# Variants of a nanobody against a Sel1 repeat family protein

The target is a bacterial Sel1 repeat family protein.

Target sequence: MMNSFNEAIDPVLLCKVSCGDIPATVELGEIFYQQQRYGFATSLFRLASKQGDQKATERLADIDRLIYSHKTEQEG

Starting nanobody, numbered sequentially along the chain: QVQLVETGGGLVQPGGSLRLSCTASGFTFSSSYSNWVRQAPGKGLEWLSGIFVELGSTYYADSVKGRFTISRDNAKNTLYLQMNSLQPDDTAVYFCAKVLLYPYMNYLEGGETIWGQGTQVTVSS

The predicted pose of the binder on its target:
């Protein structure tokens, strides 16, 4: 099956990610984030955040808040 | 710790075929974006093909579309690159690389890229 998830992923973006391009890594992370694939998004945002990217760091905090919300619901 | 070991390189005649293998250890292969990249003598890195292993979607550079096929065997924790119709300008060191993608929100690891050592492919002419 070719591109079976919400596939607007440009091969040029993937090329850049494979070569370590930070803006491309953040862009791919954002695609997964918008699809609510937060585990994948976290992996990509951690790559970029380790290199100082502010957007990725903010997104990691956003995801952390989502995890906290899930824990709170489970403690009921 | 994830390690990648590449095999299958060698000398092949123009028009020939070769299959590269990349075996991962330390983690299941299903949690990654995995890809093949090559470096020809005196040139930079050229991305060839990638696969989101869990999702199954595959991608190819225009330069290899129709000649190269990426695939995997999750039971063997192995990524493959089948290369057909090889020509002298396919001569390069071929690298397997993997971006670790974890599906779990509460996992603190991830965001790591792992590279293999590279395997030499020489198409003689």
């Amino acid at each position: 099956m070719m591109n079976s998830f919400n596939e607007a992923i440009d091969p040029v973006l993937l090329c850049k990610v494979s070569c370590g391009d930070i803006p491309a890594t953040v862009e791919l992370g954002e695609i997964f984030y918008q699809q609510q694939r937060y585990g994948f998004a976290t992996s990509l945002f951690r790559l970029a955040s380790k290199q100082g990217d502010q957007k990725a760091t903010e997104r990691l905090a956003d995801i952390d808040r989502l995890i906290y919300s899930h824990k709170t619901e489970q403690e009921g | 710790q994830v390690q990648l070991v590449e095999t299958g390189g060698g000398l092949v005649q123009p028009g020939g075929s070769l299959r590269l293998s990349c075996t991962a250890s330390g983690f299941t292969f299903s949690s990654s974006y995995s890809n093949w990249v090559r470096q020809a003598p005196g040139k930079g890195l050229e991305w060839l093909s990638g696969i989101f292993v869990e999702l199954g979607s595959t991608y190819y550079a225009d330069s290899v579309k129709g000649r190269f096929t990426i695939s995997r065997d999750n039971a063997k924790n192995t990524l493959y690159l089948q290369m057909n119709s090889l020509q002298p300008d396919d001569t390069a060191v071929y690298f397997c690389a993997k971006v670790l993608l974890y599906p779990y929100m509460n996992y603190l690891e991830g965001g790591e890229t792992i590279w293999g050592q590279g395997t030499q492919v020489t198409v003689s002419s």

All structures and binding outcomes here are computed rather than measured.

## 1. G to K at position 111

Changing G to K at position 111 is predicted to make the binder less potent than the starting design, which is the first template. In the template, the backbone of this CDR3 glycine hydrogen-bonds to target K50. The variant has no reliable pose, so its contacts cannot explain the loss.

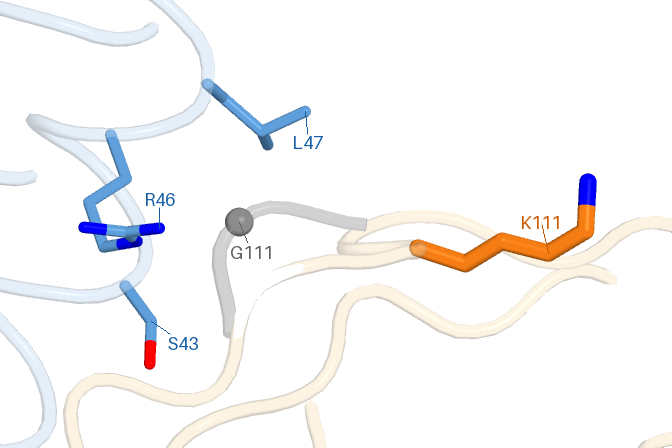
G to K at position 111, with the variant laid onto the template's pose, shows the old residue in gray, the new in orange and target S43, R46 and L47 in blue. Here and below, any dashes link polar atoms that lie close in one sampled model; the text goes by what most predictions agree on, which may be fewer bonds.

## 2. G to A at position 111

The computed outcome for G to A at position 111, against the same template, is a loss. Again the complex cannot be placed with confidence. Since even a methyl group is unfavorable, the site may need glycine's small size or backbone freedom.

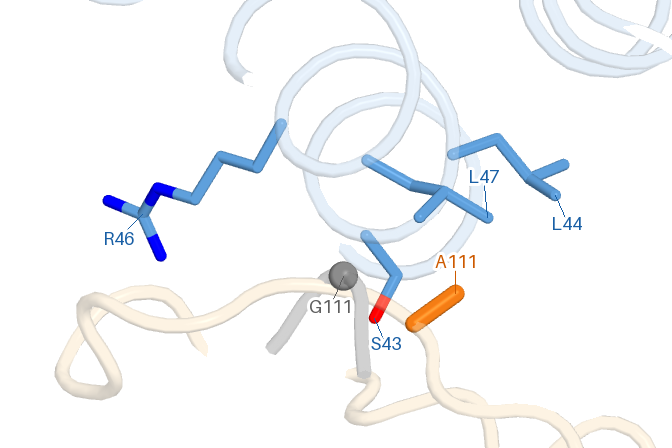
G to A at position 111 appears with target S43, L44, R46 and L47.

## 3. T to R at position 113

Predicted binding after changing T to R at position 113 is better than the template's. The CDR3 threonine only grazes target L47, whereas arginine rests against it and hydrogen-bonds to the backbone of target V17. Binder V99 also gains contact with L47. Arginine's length probably lets it cover nonpolar surface while reaching a backbone carbonyl. This variant becomes the template.

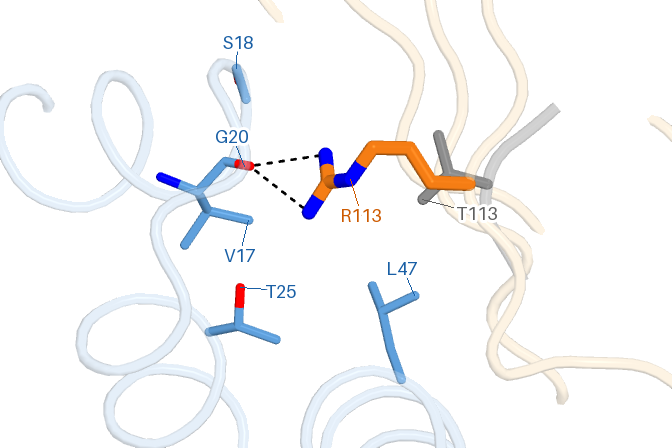
T to R at position 113 appears with target V17, S18, G20, T25 and L47.

## 4. F to E at position 52

Changing F to E at position 52 is expected to leave the binder far less potent than the template. The CDR2 phenylalanine sits against a hydrophobic patch formed by target I9, L14, L28 and F32. The variant yields no dependable pose, but a carboxylate is plausibly costly to bury among these side chains.

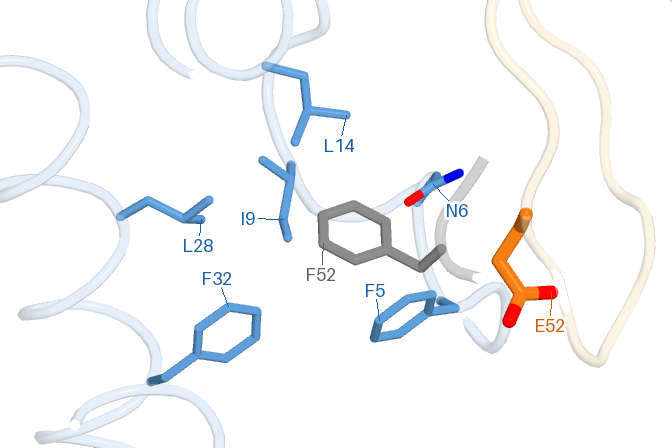
F to E at position 52 appears with target F5, N6, I9, L14, L28 and F32.

## 5. Y to G at position 33

The modelled result of Y to G at position 33 is a large loss relative to the template. This CDR1 tyrosine lies against target L14 and hydrogen-bonds to target S18. The variant's pose is uncertain, though glycine has no side chain to supply either interaction, which likely explains the cost.

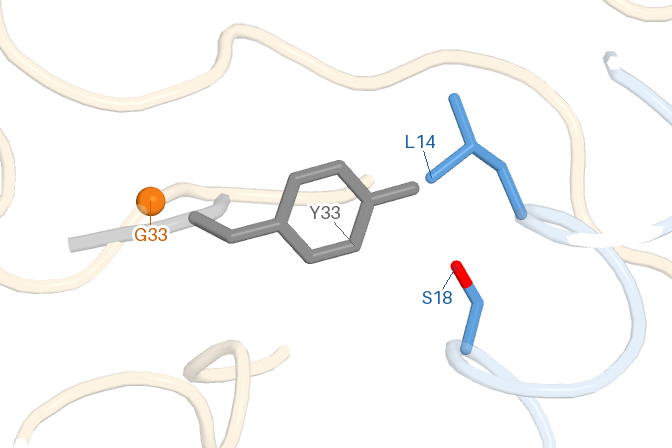
Y to G at position 33, with the variant laid onto the template's pose, appears with target L14 and S18.

## 6. Y to D at position 102

Computed binding after Y to D at position 102 is stronger than the template's. The CDR3 tyrosine uses its backbone to hydrogen-bond with target S43 and the backbone of target F40. Aspartate keeps only the S43 bond, while binder M105 gains contact with target G39. The ring seems dispensable and the loop may settle differently, but the contacts do not clearly explain the gain. The change joins R113 in the template.

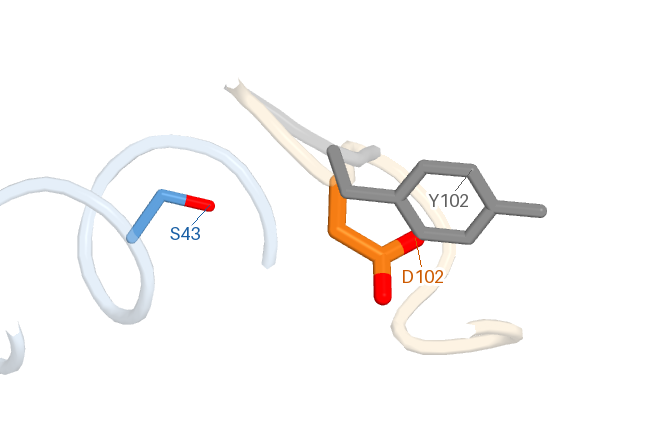
Y to D at position 102 appears with target S43.

## 7. V to I at position 99

Changing V to I at position 99 is predicted to make the binder more potent than the template. The CDR3 valine contacts target L47, while isoleucine reaches both L44 and L47. Binder R113 also gains a hydrogen bond to the backbone of target S18. The extra carbon probably fills space against these helical leucines. The template now carries I99, D102 and R113.

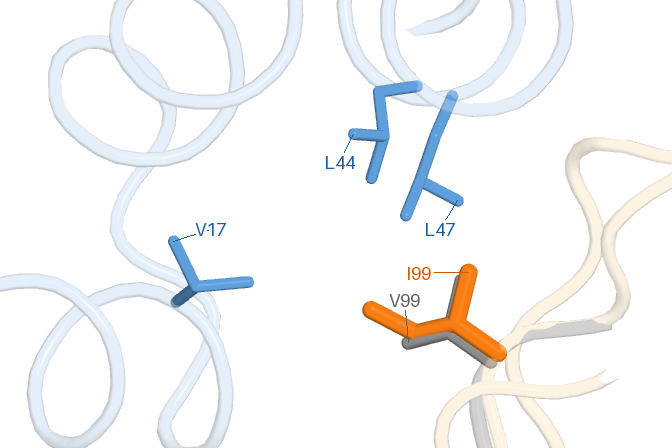
V to I at position 99 appears with target V17, L44 and L47.

## 8. G to W at position 111

Against the updated template, the predicted outcome for G to W at position 111 is a large loss. The backbone bond to target K50 disappears, and tryptophan finds no stable contact. Binder L101 gains contact with target L44, and binder E112 meets target L47 and forms a salt bridge with K50, while binder L55 loses target R37. These scattered shifts suggest that the bulky ring disturbs how the binder sits.

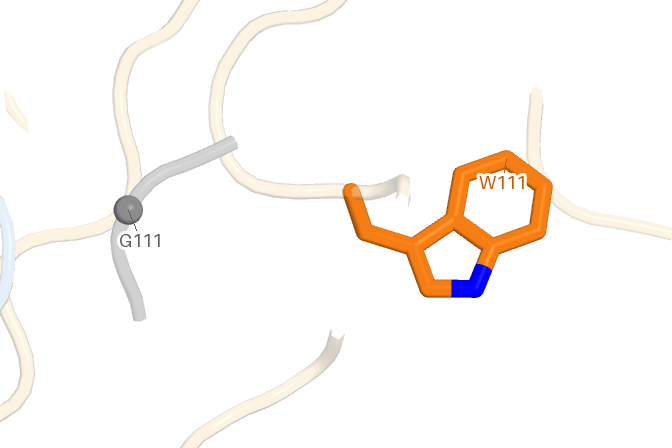
G to W at position 111 is shown with the template laid onto the new pose and no target residue close enough to draw.

## 9. L to Y at position 101

Modelled binding after L to Y at position 101 is far worse than the template's. The CDR3 leucine only brushes target F40 and S43. Tyrosine makes fuller contact with F40, but neighboring binder D102 loses its backbone bond to S43. The larger ring may push the loop out of position.

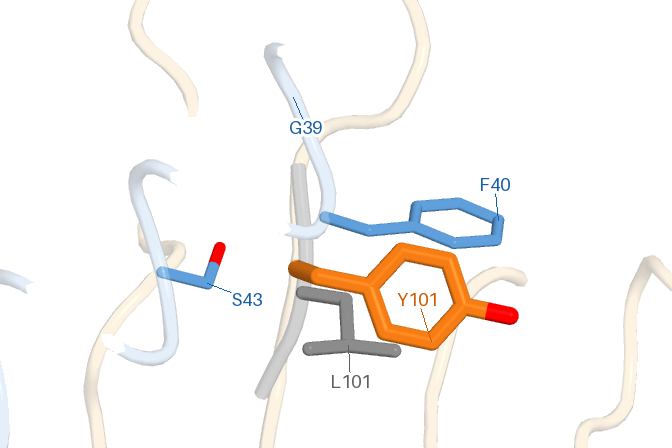
L to Y at position 101 appears with target G39, F40 and S43.

## 10. L to F at position 108

Changing L to F at position 108 is expected to leave the binder about as potent as the template. The CDR3 leucine has marginal contact with target R46, and phenylalanine has no consistent partner, suggesting that neither contributes much. Binder Y59 loses its hydrogen bond to the backbone of target I9 without evident cost. The template keeps leucine.

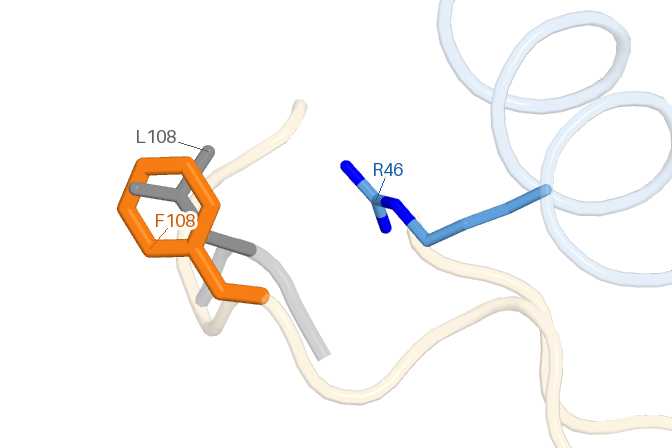
L to F at position 108 appears with target R46.

## 11. R to Q at position 113

The computed outcome for R to Q at position 113, compared with the template, is a wash. Arginine hydrogen-bonds to the backbones of target V17 and S18, and glutamine retains only the S18 bond. Binder G111 also loses its bond to target K50. A long hydrogen-bond donor appears sufficient here, even without a charge. Arginine stays in the template.

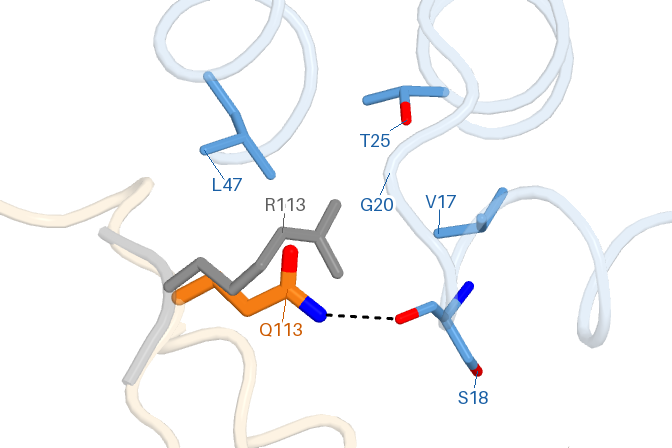
R to Q at position 113 appears with target V17, S18, G20, T25 and L47.

## 12. G to F at position 111

Predicted binding after G to F at position 111 is far weaker than the template's. Phenylalanine trades the backbone bond to target K50 for contact with target S43. As with tryptophan, binder L101 gains target L44 and binder L55 loses target R37. Since variant 11 loses the K50 bond without penalty, crowding or altered loop shape is the likelier cause.

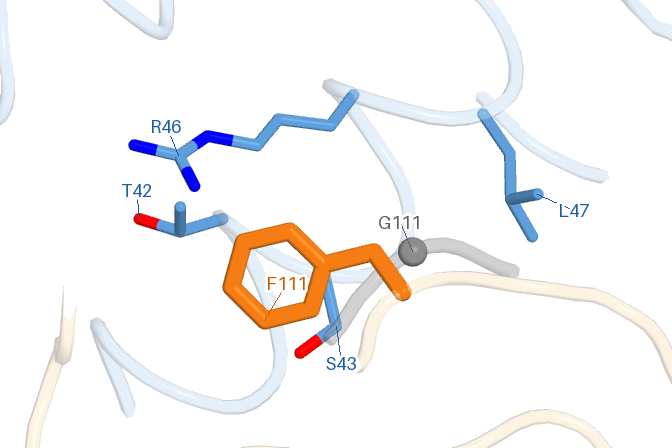
G to F at position 111 appears with target T42, S43, R46 and L47.

## 13. N to E at position 106

Changing N to E at position 106 leaves predicted potency about equal to the template's. Neither residue holds a lasting target contact from this CDR3 position, so the added charge probably has little to act on. The change is not carried forward.

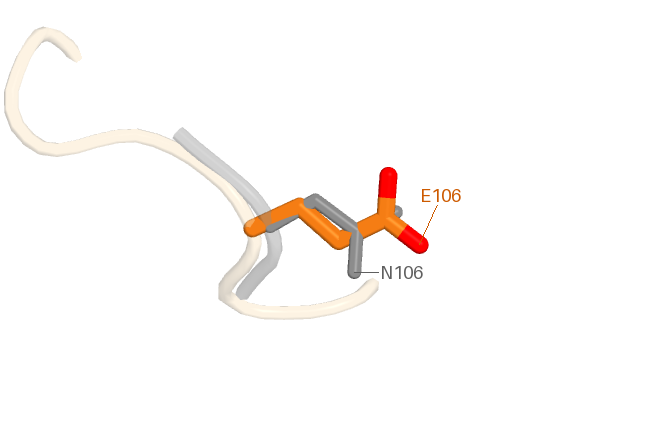
N to E at position 106 is shown with no target residue close enough to draw.

## 14. Y to L at position 33

The modelled outcome for Y to L at position 33 is a large loss against the template. Tyrosine contacts target L14 and hydrogen-bonds to S18, whereas leucine only skims target L14, V17 and S18. Binder N35 picks up a bond to S18, but binder W47 loses its own. Binder Y59 also loses its bond to target I9, and binder I99 its contact with target L44. Hydrophobicity alone seems unable to replace the ring.

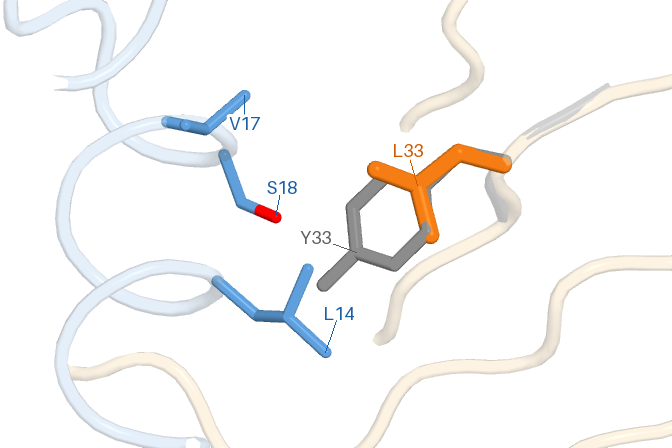
Y to L at position 33 appears with target L14, V17 and S18.

## 15. Y to F at position 33

Computed binding after Y to F at position 33 is worse than the template's. The ring still lies against target L14, but removing the hydroxyl removes its bond to target S18. A new bond from binder N35 to S18 apparently does not compensate. The loss is smaller than with leucine or glycine, suggesting that ring and hydroxyl both contribute.

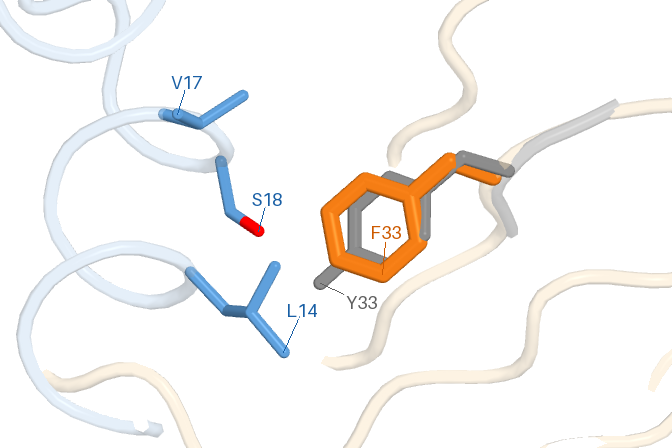
Y to F at position 33 appears with target L14, V17 and S18.

## 16. E to D at position 112

Changing E to D at position 112 is predicted to leave potency on par with the template's. The CDR3 glutamate lightly touches target L47 and K50, while aspartate forms a salt bridge with K50. The cost of taking water away from both charges may offset their attraction. The template keeps glutamate.

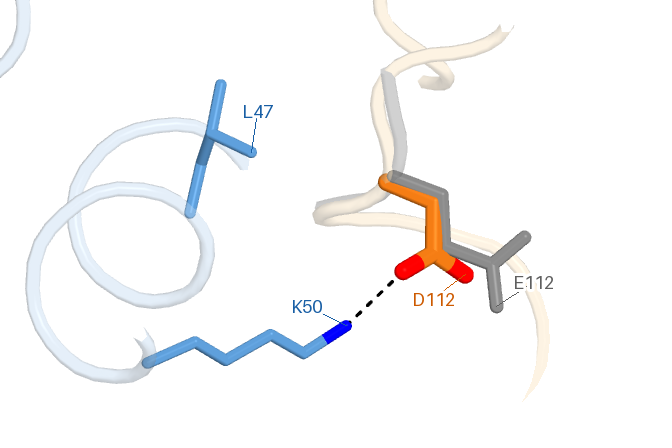
E to D at position 112 appears with target L47 and K50.

## The resulting design and what the target favors

The best design combines T to R at position 113, Y to D at position 102 and V to I at position 99. Its predicted binding is far better than the starting design's, and its interface is modelled with confidence.

Final sequence: QVQLVETGGGLVQPGGSLRLSCTASGFTFSSSYSNWVRQAPGKGLEWLSGIFVELGSTYYADSVKGRFTISRDNAKNTLYLQMNSLQPDDTAVYFCAKILLDPYMNYLEGGERIWGQGTQVTVSS

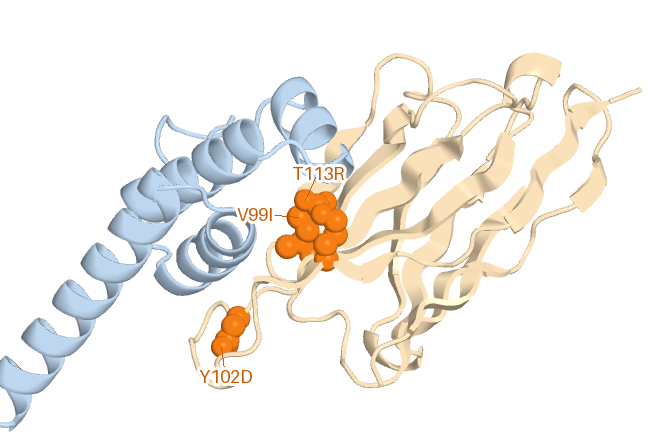
The whole final complex shows the target in pale blue and the binder in pale orange, with side chains that differ from the start as orange spheres.

The predictions favor aromatic binder residues around target I9, L14 and S18. Binder F52 covers a hydrophobic patch, and Y33 supplies both a ring and a hydroxyl. Binder W47 and Y59 share this surface, while L55, P103 and M105 meet the region around target F40, although no variant tests these five.

In CDR3, the predictions favor isoleucine at 99 against target L44 and L47, and aspartate over tyrosine at 102, with its backbone bonded to target S43. They also favor glycine at 111 and a long donor such as arginine or glutamine at 113, reaching the target backbone near S18. The changes tried at binder positions 106, 108 and 112 make little computed difference. The predictions argue against adding a side chain at 111, placing tyrosine at 101, putting glutamate at 52, or removing the ring or hydroxyl at 33.